# Mutating a minibinder against endoribonuclease YbeY

The target was endoribonuclease YbeY.

Target sequence: MSTEVSNESPVTVDEAEFAALARYVLDQLHVHPQAELSILFVDIPAMSDLHERWMDEPGPTDVLSFPMDELRPGRDDAPSGPGVLGDVVLCPEVAAEQARTAGHSTEEELLLLTTHGILHLLGFDHAEPDEEREMFDLQRKLLLTFLAGR

Starting binder sequence: VKTFKDYVIEFVKIAAFLELRGGVKNTSKELIELFKLFLKENGDEFLYENFDEDSEEEFKRVVKSYIRV

Co-folded model of the target and the binder:
């Protein structure tokens, strides 16, 4: 119940896998198991509408993150939360195009983008080079270890 | 003491929650008008009365920095 996954896109996604990914990421970052997160997959028109209205940019994008309580990673003996992380909105059709160009599956791209979006909700950013390296290293570690253990 | 940026972030949380969870959709223009009302109702008359084109640009900049790609 803490992670909701909904698919309003024309692309079939394994919603249970994304819920499992979210649970894994939050657990590894010591976020309270009752912290609330919403993952929403939308079609191109819906993402284009969000992107234009909120970001003042035309066309769709791959992921948008809407933070709520601004939770941060916890510690092993002091988990962060509970509370509301926020919403991660993804466009599988955009992800499919990016995956084709990158030479991996749409599922792999969506898992990467979802991990990326959750890290943003937890306050990670890539505006500066050191932040970028930290965030992408963590993102890669989390995704690789999730995939290895499934 | 709340800054302009603090008010934008508070507003964005409410407006995004209402859209994503409540189905309330606003145009970009409507969001700005609702934000101006938010400033007035939350007691910051100086920010409300001095809201201009530069304020609108700053609103958009803060929203972009808060909602991440």
């Amino acid at each position: 119940m803490s992670t909701e996954v909904s698919n309003e896109s024309p692309v079939t996604v394994d919603e249970a896998e994304f819920a499992a990914l979210a649970r894994y990421v939050l657990d590894q970052l010591h976020v309270h198991p009752q912290a609330e997160l919403s993952i929403l997959f939308v079609d191109i028109p819906a993402m284009s509408d969000l992107h234009e209205r909120w970001m003042d940019e035309p066309g769709p994008t791959d992921v948008l993150s809407f933070p709520m309580d601004e939770l941060r990673p916890g510690r092993d003996d002091a988990p962060s939360g509970p509370g509301v992380l926020g919403d991660v909105v993804l466009c599988p059709e955009v992800a499919a195009e990016q995956a084709r160009t990158a030479g991996h599956s749409t599922e792999e791209e969506l898992l990467l983008l979802t991990t990326h979006g959750i890290l943003h909700l937890l306050g990670f950013d890539h505006a500066e080079p050191d932040e970028e390296r930290e965030m992408f290293d963590l993102q890669r570690k989390l995704l690789l270890t999730f995939l290895a253990g499934r | 003491v709340k800054t302009f940026k603090d008010y934008v972030i508070e507003f964005v949380k409410i407006a995004a929650f209402l859209e994503l969870r409540g189905g309330v959709k606003n145009t970009s223009k409507e969001l700005i008008e609702l934000f101006k009302l938010f400033l007035k109702e939350n007691g910051d008359e100086f920010l409300y009365e001095n809201f201009d084109e530069d304020s609108e640009e700053e609103f958009k900049r803060v929203v972009k920095s808060y909602i991440r790609v």

Every structure here was predicted, and every binding outcome was computed from the modelled interface rather than measured.

1. The binder mutation R21Y, in helix 1, ranked lower than the starting design. Arginine had formed a salt bridge with target D87, whereas tyrosine lay against D87 and hydrogen-bonded to both it and target S38. The neutral ring's contacts may not have repaid the loss of the charge pair. The starting design remained the running best.

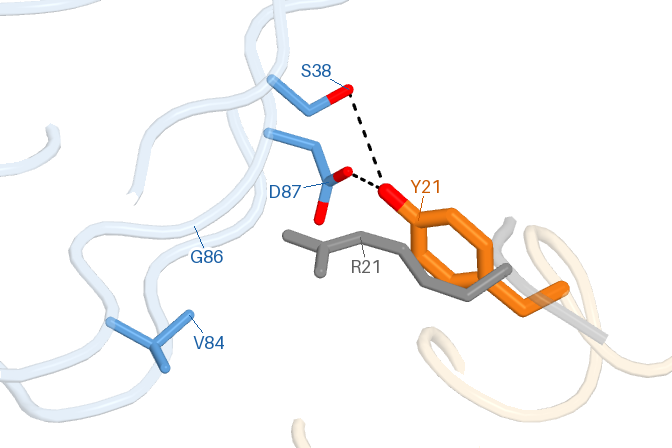
Binder mutation R21Y, with the old side chain in gray, the new one in orange, and target S38, V84, G86 and D87 in blue. In every panel, a dashed line is a polar contact in that particular model; the text follows the consensus of the predictions, so the two can differ.

2. R21H and K68's replacement of arginine (R68K) together gave a predicted gain. The compact histidine rested against target D87, exchanging the salt bridge for a hydrogen bond. In the binder's tail, lysine did what arginine had done, pairing backbones with target S65, lying against H120 and forming a salt bridge with D125. Neither mutation could be credited alone, and both were carried forward.

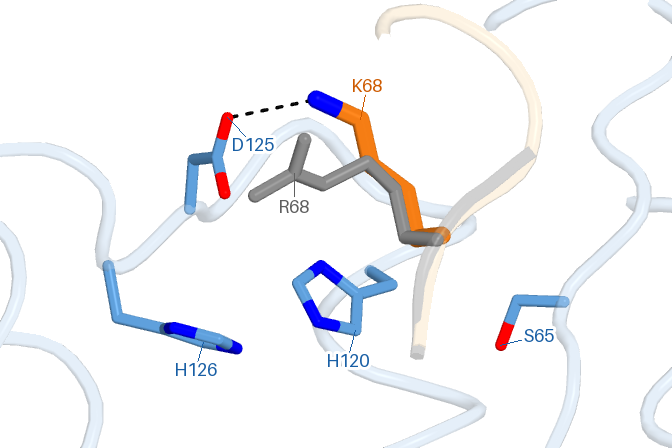
Binder mutation R68K with target S65, H120, D125 and H126.

3. Y66H, in helix 4, scored above the running best and was kept. Both rings sat against target P67 and hydrogen-bonded to its backbone, but only tyrosine also reached target E70. No contact was added that would explain the gain, although the smaller ring may have fitted more comfortably.

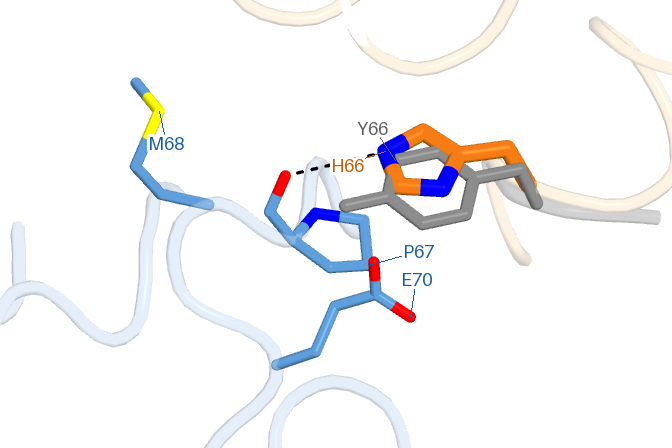
Binder mutation Y66H with target P67, M68 and E70.

4. With F17Y, E19D, L47Y and V69I, predicted affinity increased. At the binder's last position, the larger isoleucine added hydrophobic contact with target M55 and L64 while keeping its backbone hydrogen bonds to H116, H120 and H126. The shorter binder D19 gave up packing against target L50 and R53 but retained the salt bridge to R53 and the hydrogen bond to W54. Binder Y17 met target M68 as phenylalanine had, and binder position 47 made no lasting contact either way. The added packing was a plausible, though unisolated, contributor. All four mutations entered the running best.

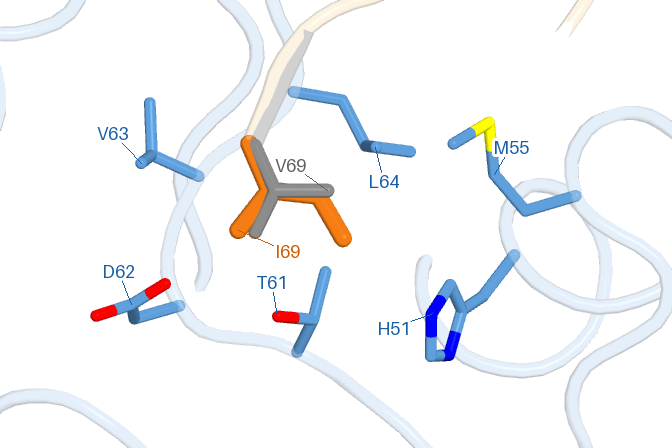
Binder mutation V69I with target H51, M55, T61, D62, V63 and L64.

5. The variant carrying K13I, A15D, I67L and K68R ranked far lower than the running best. In helix 1, I13 lost lysine's salt bridge to target E70 and hydrogen bond to the M68 backbone, while binder D15 set a charge against target W54. In the tail, the backbone pairing with target S65 shifted from binder position 68 to 67, and the salt bridge to target D125 disappeared. Either region could have been responsible.

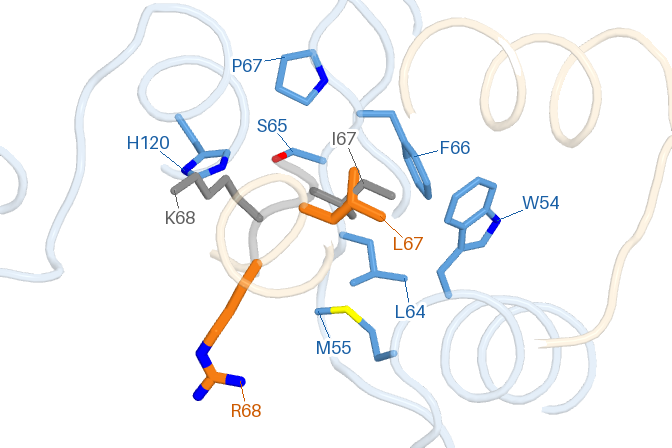
Binder mutations I67L and K68R with target W54, M55, S65, F66 and H120.

6. H66Q was predicted to diminish binding. Glutamine still touched target P67 but no longer hydrogen-bonded to its backbone, and binder Y17 lost contact with target M68. Since tyrosine had made the bond and also ranked below histidine, this site seemed to favor a small ring able to hold a hydrogen-bond donor in place.

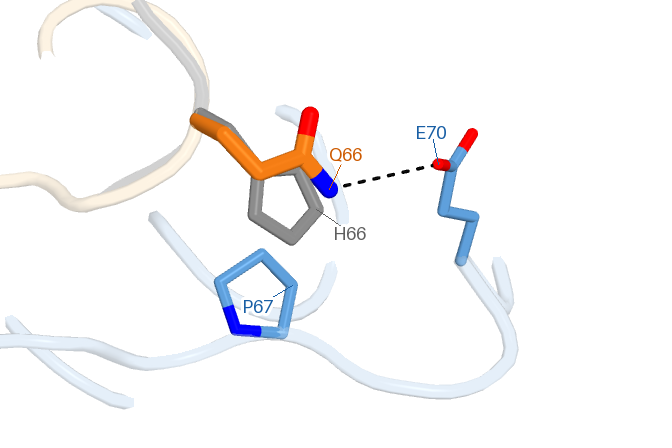
Binder mutation H66Q with target P67 and E70.

7. Combining D19E, H21R, D44A and K68R produced a large predicted loss. Binder E19 kept its salt bridge to target R53, but its longer side chain approached the like-charged target D49. Binder R21 and R68 formed salt bridges with target D87 and D125, respectively, and binder loop position 44 stayed out of steady contact. Elsewhere, binder A15 parted from target W54, and binder I69 from target L64. Repulsion and lost packing may have outweighed the favorable charge pairs.

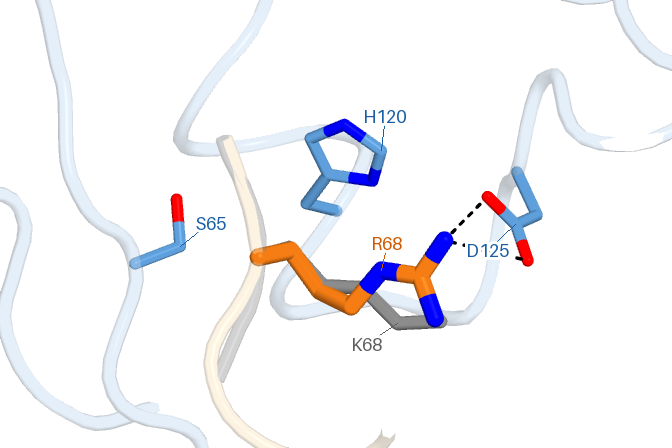
Binder mutation K68R with target S65, H120 and D125.

8. I9R, D19Q, K64M and H66Q together scored far below the running best. Binder R9 gained a salt bridge to target E70, and binder M64 lay against target M55 as lysine had. However, the neutral binder Q19 could only hydrogen-bond and pack with target R53, and binder Q66 lost the bond to the target P67 backbone. H66Q had already been unfavorable alone, and removing the charge at position 19 may have added to the cost.

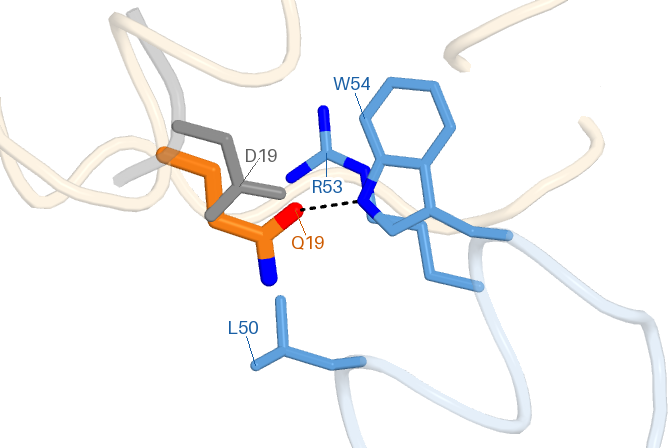
Binder mutation D19Q with target L50, R53 and W54.

9. After H21L and K68T, predicted affinity decreased sharply. Leucine, with no polar group for target D87, made no stable contact. Threonine preserved the backbone pairing with target S65 and hydrogen-bonded to H120, but this short, neutral side chain lost the salt bridge to D125. Leaving both target aspartates without these partners was a likely cause.

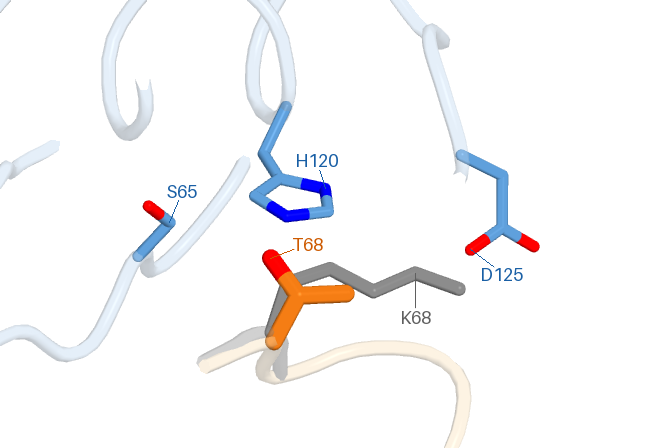
Binder mutation K68T with target S65, H120 and D125.

10. The set A16E, Y17D, L20V and T27N ranked much lower. Binder A16 had tucked against target W54 and F66, and glutamate there brought a negative charge close to target D87. Binder D17 lost contact with target M68. Binder L20 had nestled among target L50, F66, D87 and V89, a patch that the shorter valine only grazed. Binder position 27 remained peripheral. Helix 1 thus traded packing for charge, which probably suited this largely hydrophobic surface poorly.

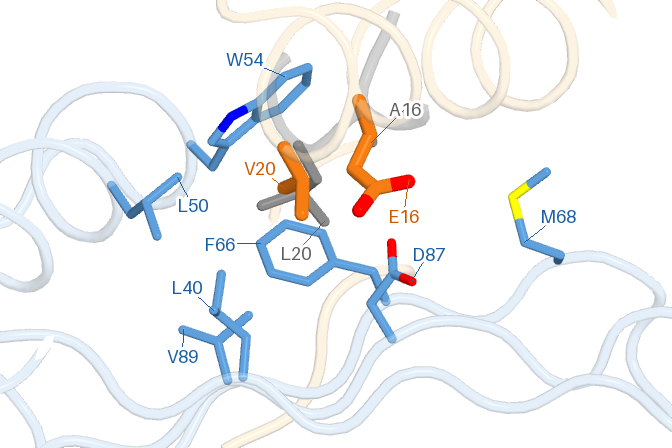
Binder mutations A16E and L20V with target L50, W54, F66, D87 and V89.

11. H21R, N26Y, H66Y and I67V were together predicted to diminish binding greatly. Binder R21 regained the salt bridge to target D87, the binder Y26 backbone bonded to target R53, and binder Y66 reached target E70 and the M68 backbone. Binder V67, though smaller than isoleucine, still met target W54, M55 and F66. These contacts did not explain so large a loss, but the variant did undo the favorable Y66H mutation.

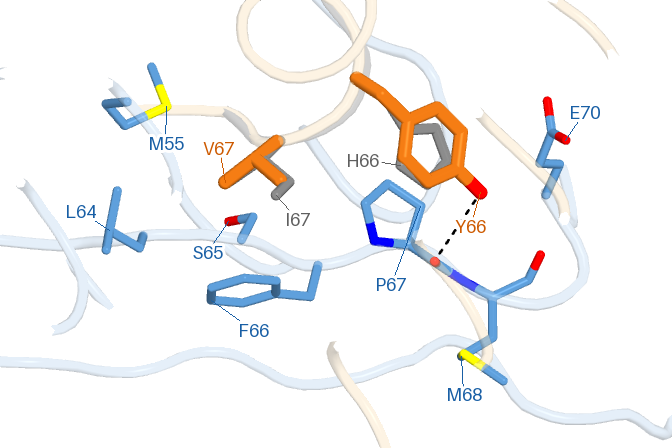
Binder mutations I67V and H66Y with target M55, F66, P67, M68 and E70.

12. A variant with K13Y, K25W, T27Q and I67Y showed a large predicted loss. Its position on the target could not be modelled reliably, so no new contacts could be interpreted. The mutations had replaced binder K13, the charge partner of target E70, and binder I67, which had sat against target W54, M55 and F66, but the cause remained unresolved.

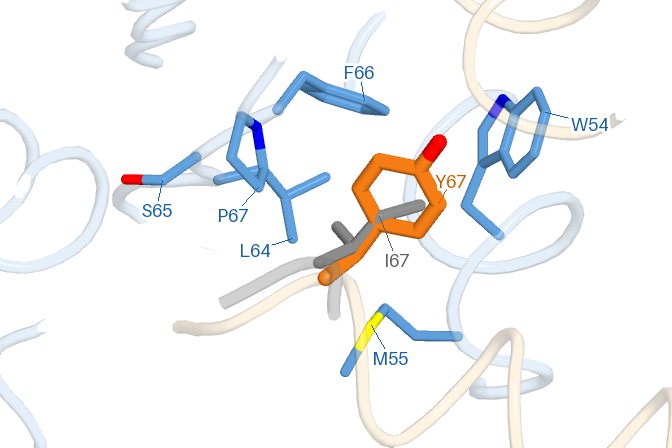
Binder mutation I67Y with target W54, M55, L64, S65, F66 and P67.

13. N26E left predicted affinity essentially unchanged and was not carried forward. Asparagine in this binder loop had only brushed target R53. Glutamate hydrogen-bonded to R53 through its own backbone and formed no salt bridge, so placing an opposite charge nearby brought no evident benefit.

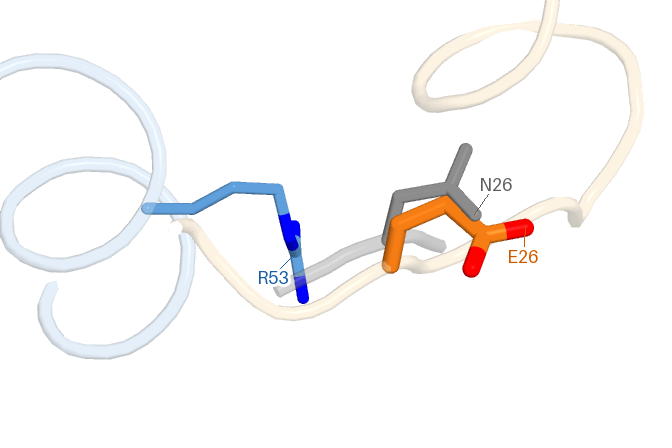
Binder mutation N26E with target R53.

14. K5E, Y17F, H21Q and H66Y jointly scored below the running best. Binder position 5 had no persistent target contact before or after, and binder F17 kept the packing against target M68. Binder Q21 lost histidine's hold on target D87, while binder Y66 again extended to target E70. The lost D87 contact and the reversal of Y66H were the likelier sources of the decline.

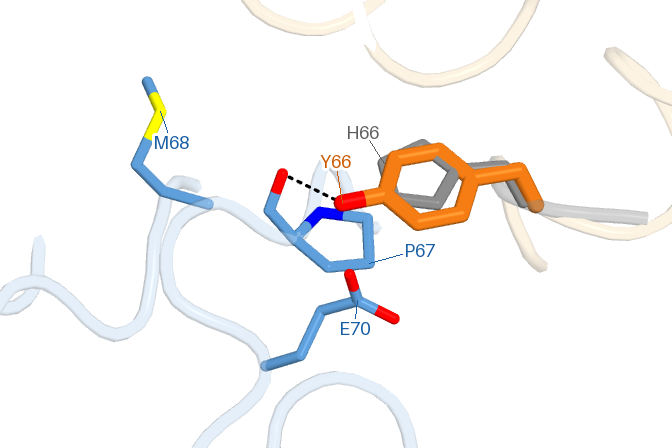
Binder mutation H66Y with target P67, M68 and E70.

15. Pairing V12T with H66Y led to a predicted loss. Threonine kept valine's contact with target W54 but put a polar hydroxyl into a nonpolar contact. Tyrosine retained the interactions with target P67 and added contact with E70. The result agreed with the preference for histidine in variant 3, so it could not establish whether V12T carried a cost of its own.

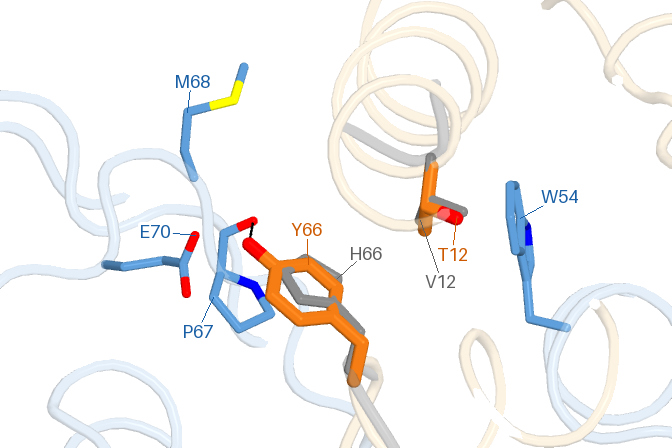
Binder mutations H66Y and V12T with target W54, P67, M68 and E70.

16. I67F alone ranked lower. Isoleucine had fitted against target W54, M55 and F66, and phenylalanine kept W54 and F66 but exchanged M55 for P67. Binder H66 also lost its bond to the target P67 backbone, and binder Y17 and L20 parted from target M68 and V89, respectively. The bulky ring appeared to unsettle the surrounding interface, a cost that a new salt bridge from binder K64 to target E57 did not offset.

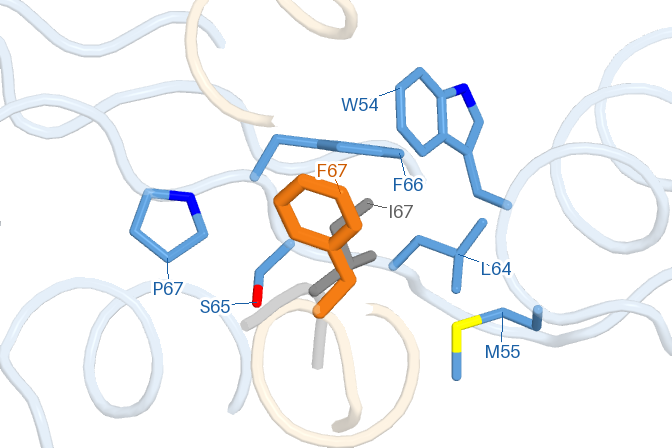
Binder mutation I67F with target W54, M55, F66 and P67.

17. With D19L and K68E, predicted affinity decreased steeply. Binder L19 touched target W54 but could neither hydrogen-bond to it nor form a salt bridge with R53. Binder E68 placed a negative charge near target D125, turning attraction into likely repulsion, and lost the backbone pairing with target S65. Both mutations removed charge pairs, so their shares of the loss could not be separated.

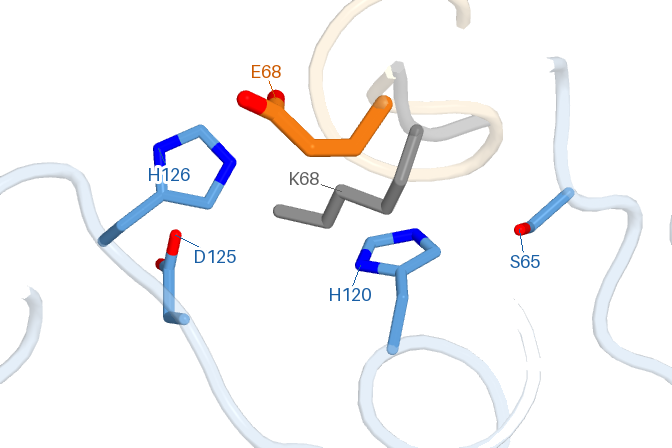
Binder mutation K68E with target S65, H120, D125 and H126.

18. H21E with I67L scored far below the running best. Glutamate replaced the hydrogen bond to target D87 with a close approach of like charges. Leucine kept contact with target W54 and F66 but missed M55, and the neighboring binder contacts changed as they had with I67F. Because leucine and isoleucine are the same size, this suggested that branching mattered too, although the charge clash could have caused much of the loss.

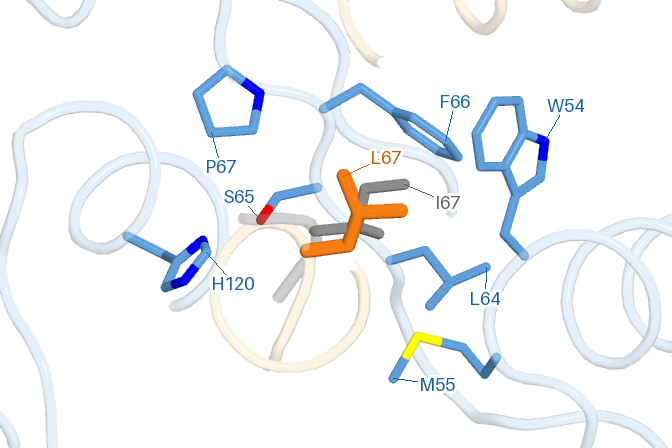
Binder mutation I67L with target W54, M55, F66, P67 and H120.

19. The combination of K13A, Y17F, L20K and I67Y gave a large predicted loss. Binder A13 lost the salt bridge to target E70 and the hydrogen bond to the M68 backbone, while binder F17 still touched target M68. Binder K20 brought a charge into leucine's site and no longer met target L50 or V89. Like phenylalanine, binder Y67 left target M55 for P67, and binder K68 lost its backbone pairing with target S65. Disruption of both helix 1 and the tail probably contributed.

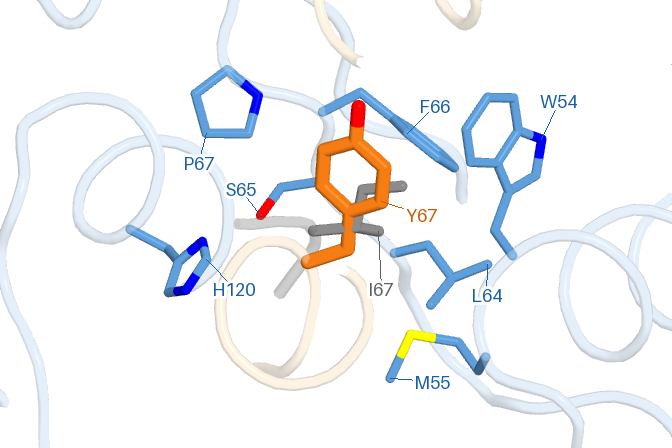
Binder mutation I67Y with target W54, M55, S65, F66, P67 and H120.

The best design overall was variant 4, which ranked far higher than the start and had a confidently predicted interface. It carried F17Y, E19D, R21H, L47Y, Y66H, R68K and V69I.

Final binder sequence: VKTFKDYVIEFVKIAAYLDLHGGVKNTSKELIELFKLFLKENGDEFYYENFDEDSEEEFKRVVKSHIKI

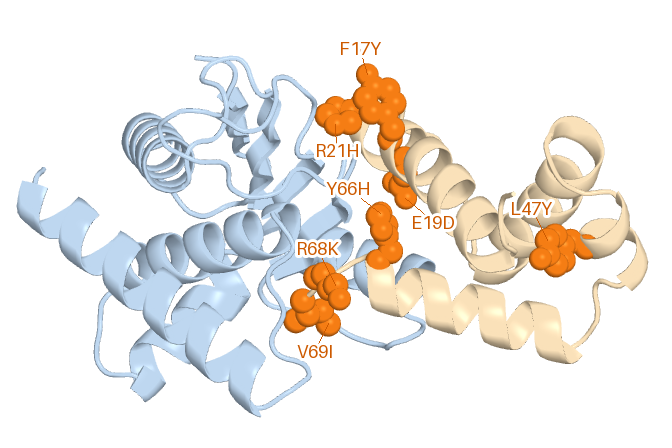
The final complex, with the target in pale blue, the binder in pale orange and the side chains that differ from the start as orange spheres.

The predictions favored a binder that covered the target's hydrophobic surface around W54, M55 and F66 using helix 1, helix 4 and the tail. In the best design, this meant small residues at binder positions 15 and 16, leucine at 20, an aromatic ring at 17 against target M68, and isoleucines at binder positions 67 and 69. Every variant that replaced I67 ranked lower, although only I67F was tested alone.

Around that core, the predictions favored matched polar partners: binder K13 for target E70, binder D19 for target R53 and W54, binder H21 for target D87, and binder K68 for target D125. The tail's backbone also bonded to target S65, H116, H120 and H126. At binder position 66, single mutations supported histidine over both tyrosine and glutamine beside target P67.

The predictions disfavored aromatic bulk at binder position 67. Less certainly, because these mutations came in groups, they also disfavored acidic side chains near target D87 or D125, removal of the charges at binder positions 13, 19 and 68, and charged or shortened side chains on the hydrophobic face of helix 1.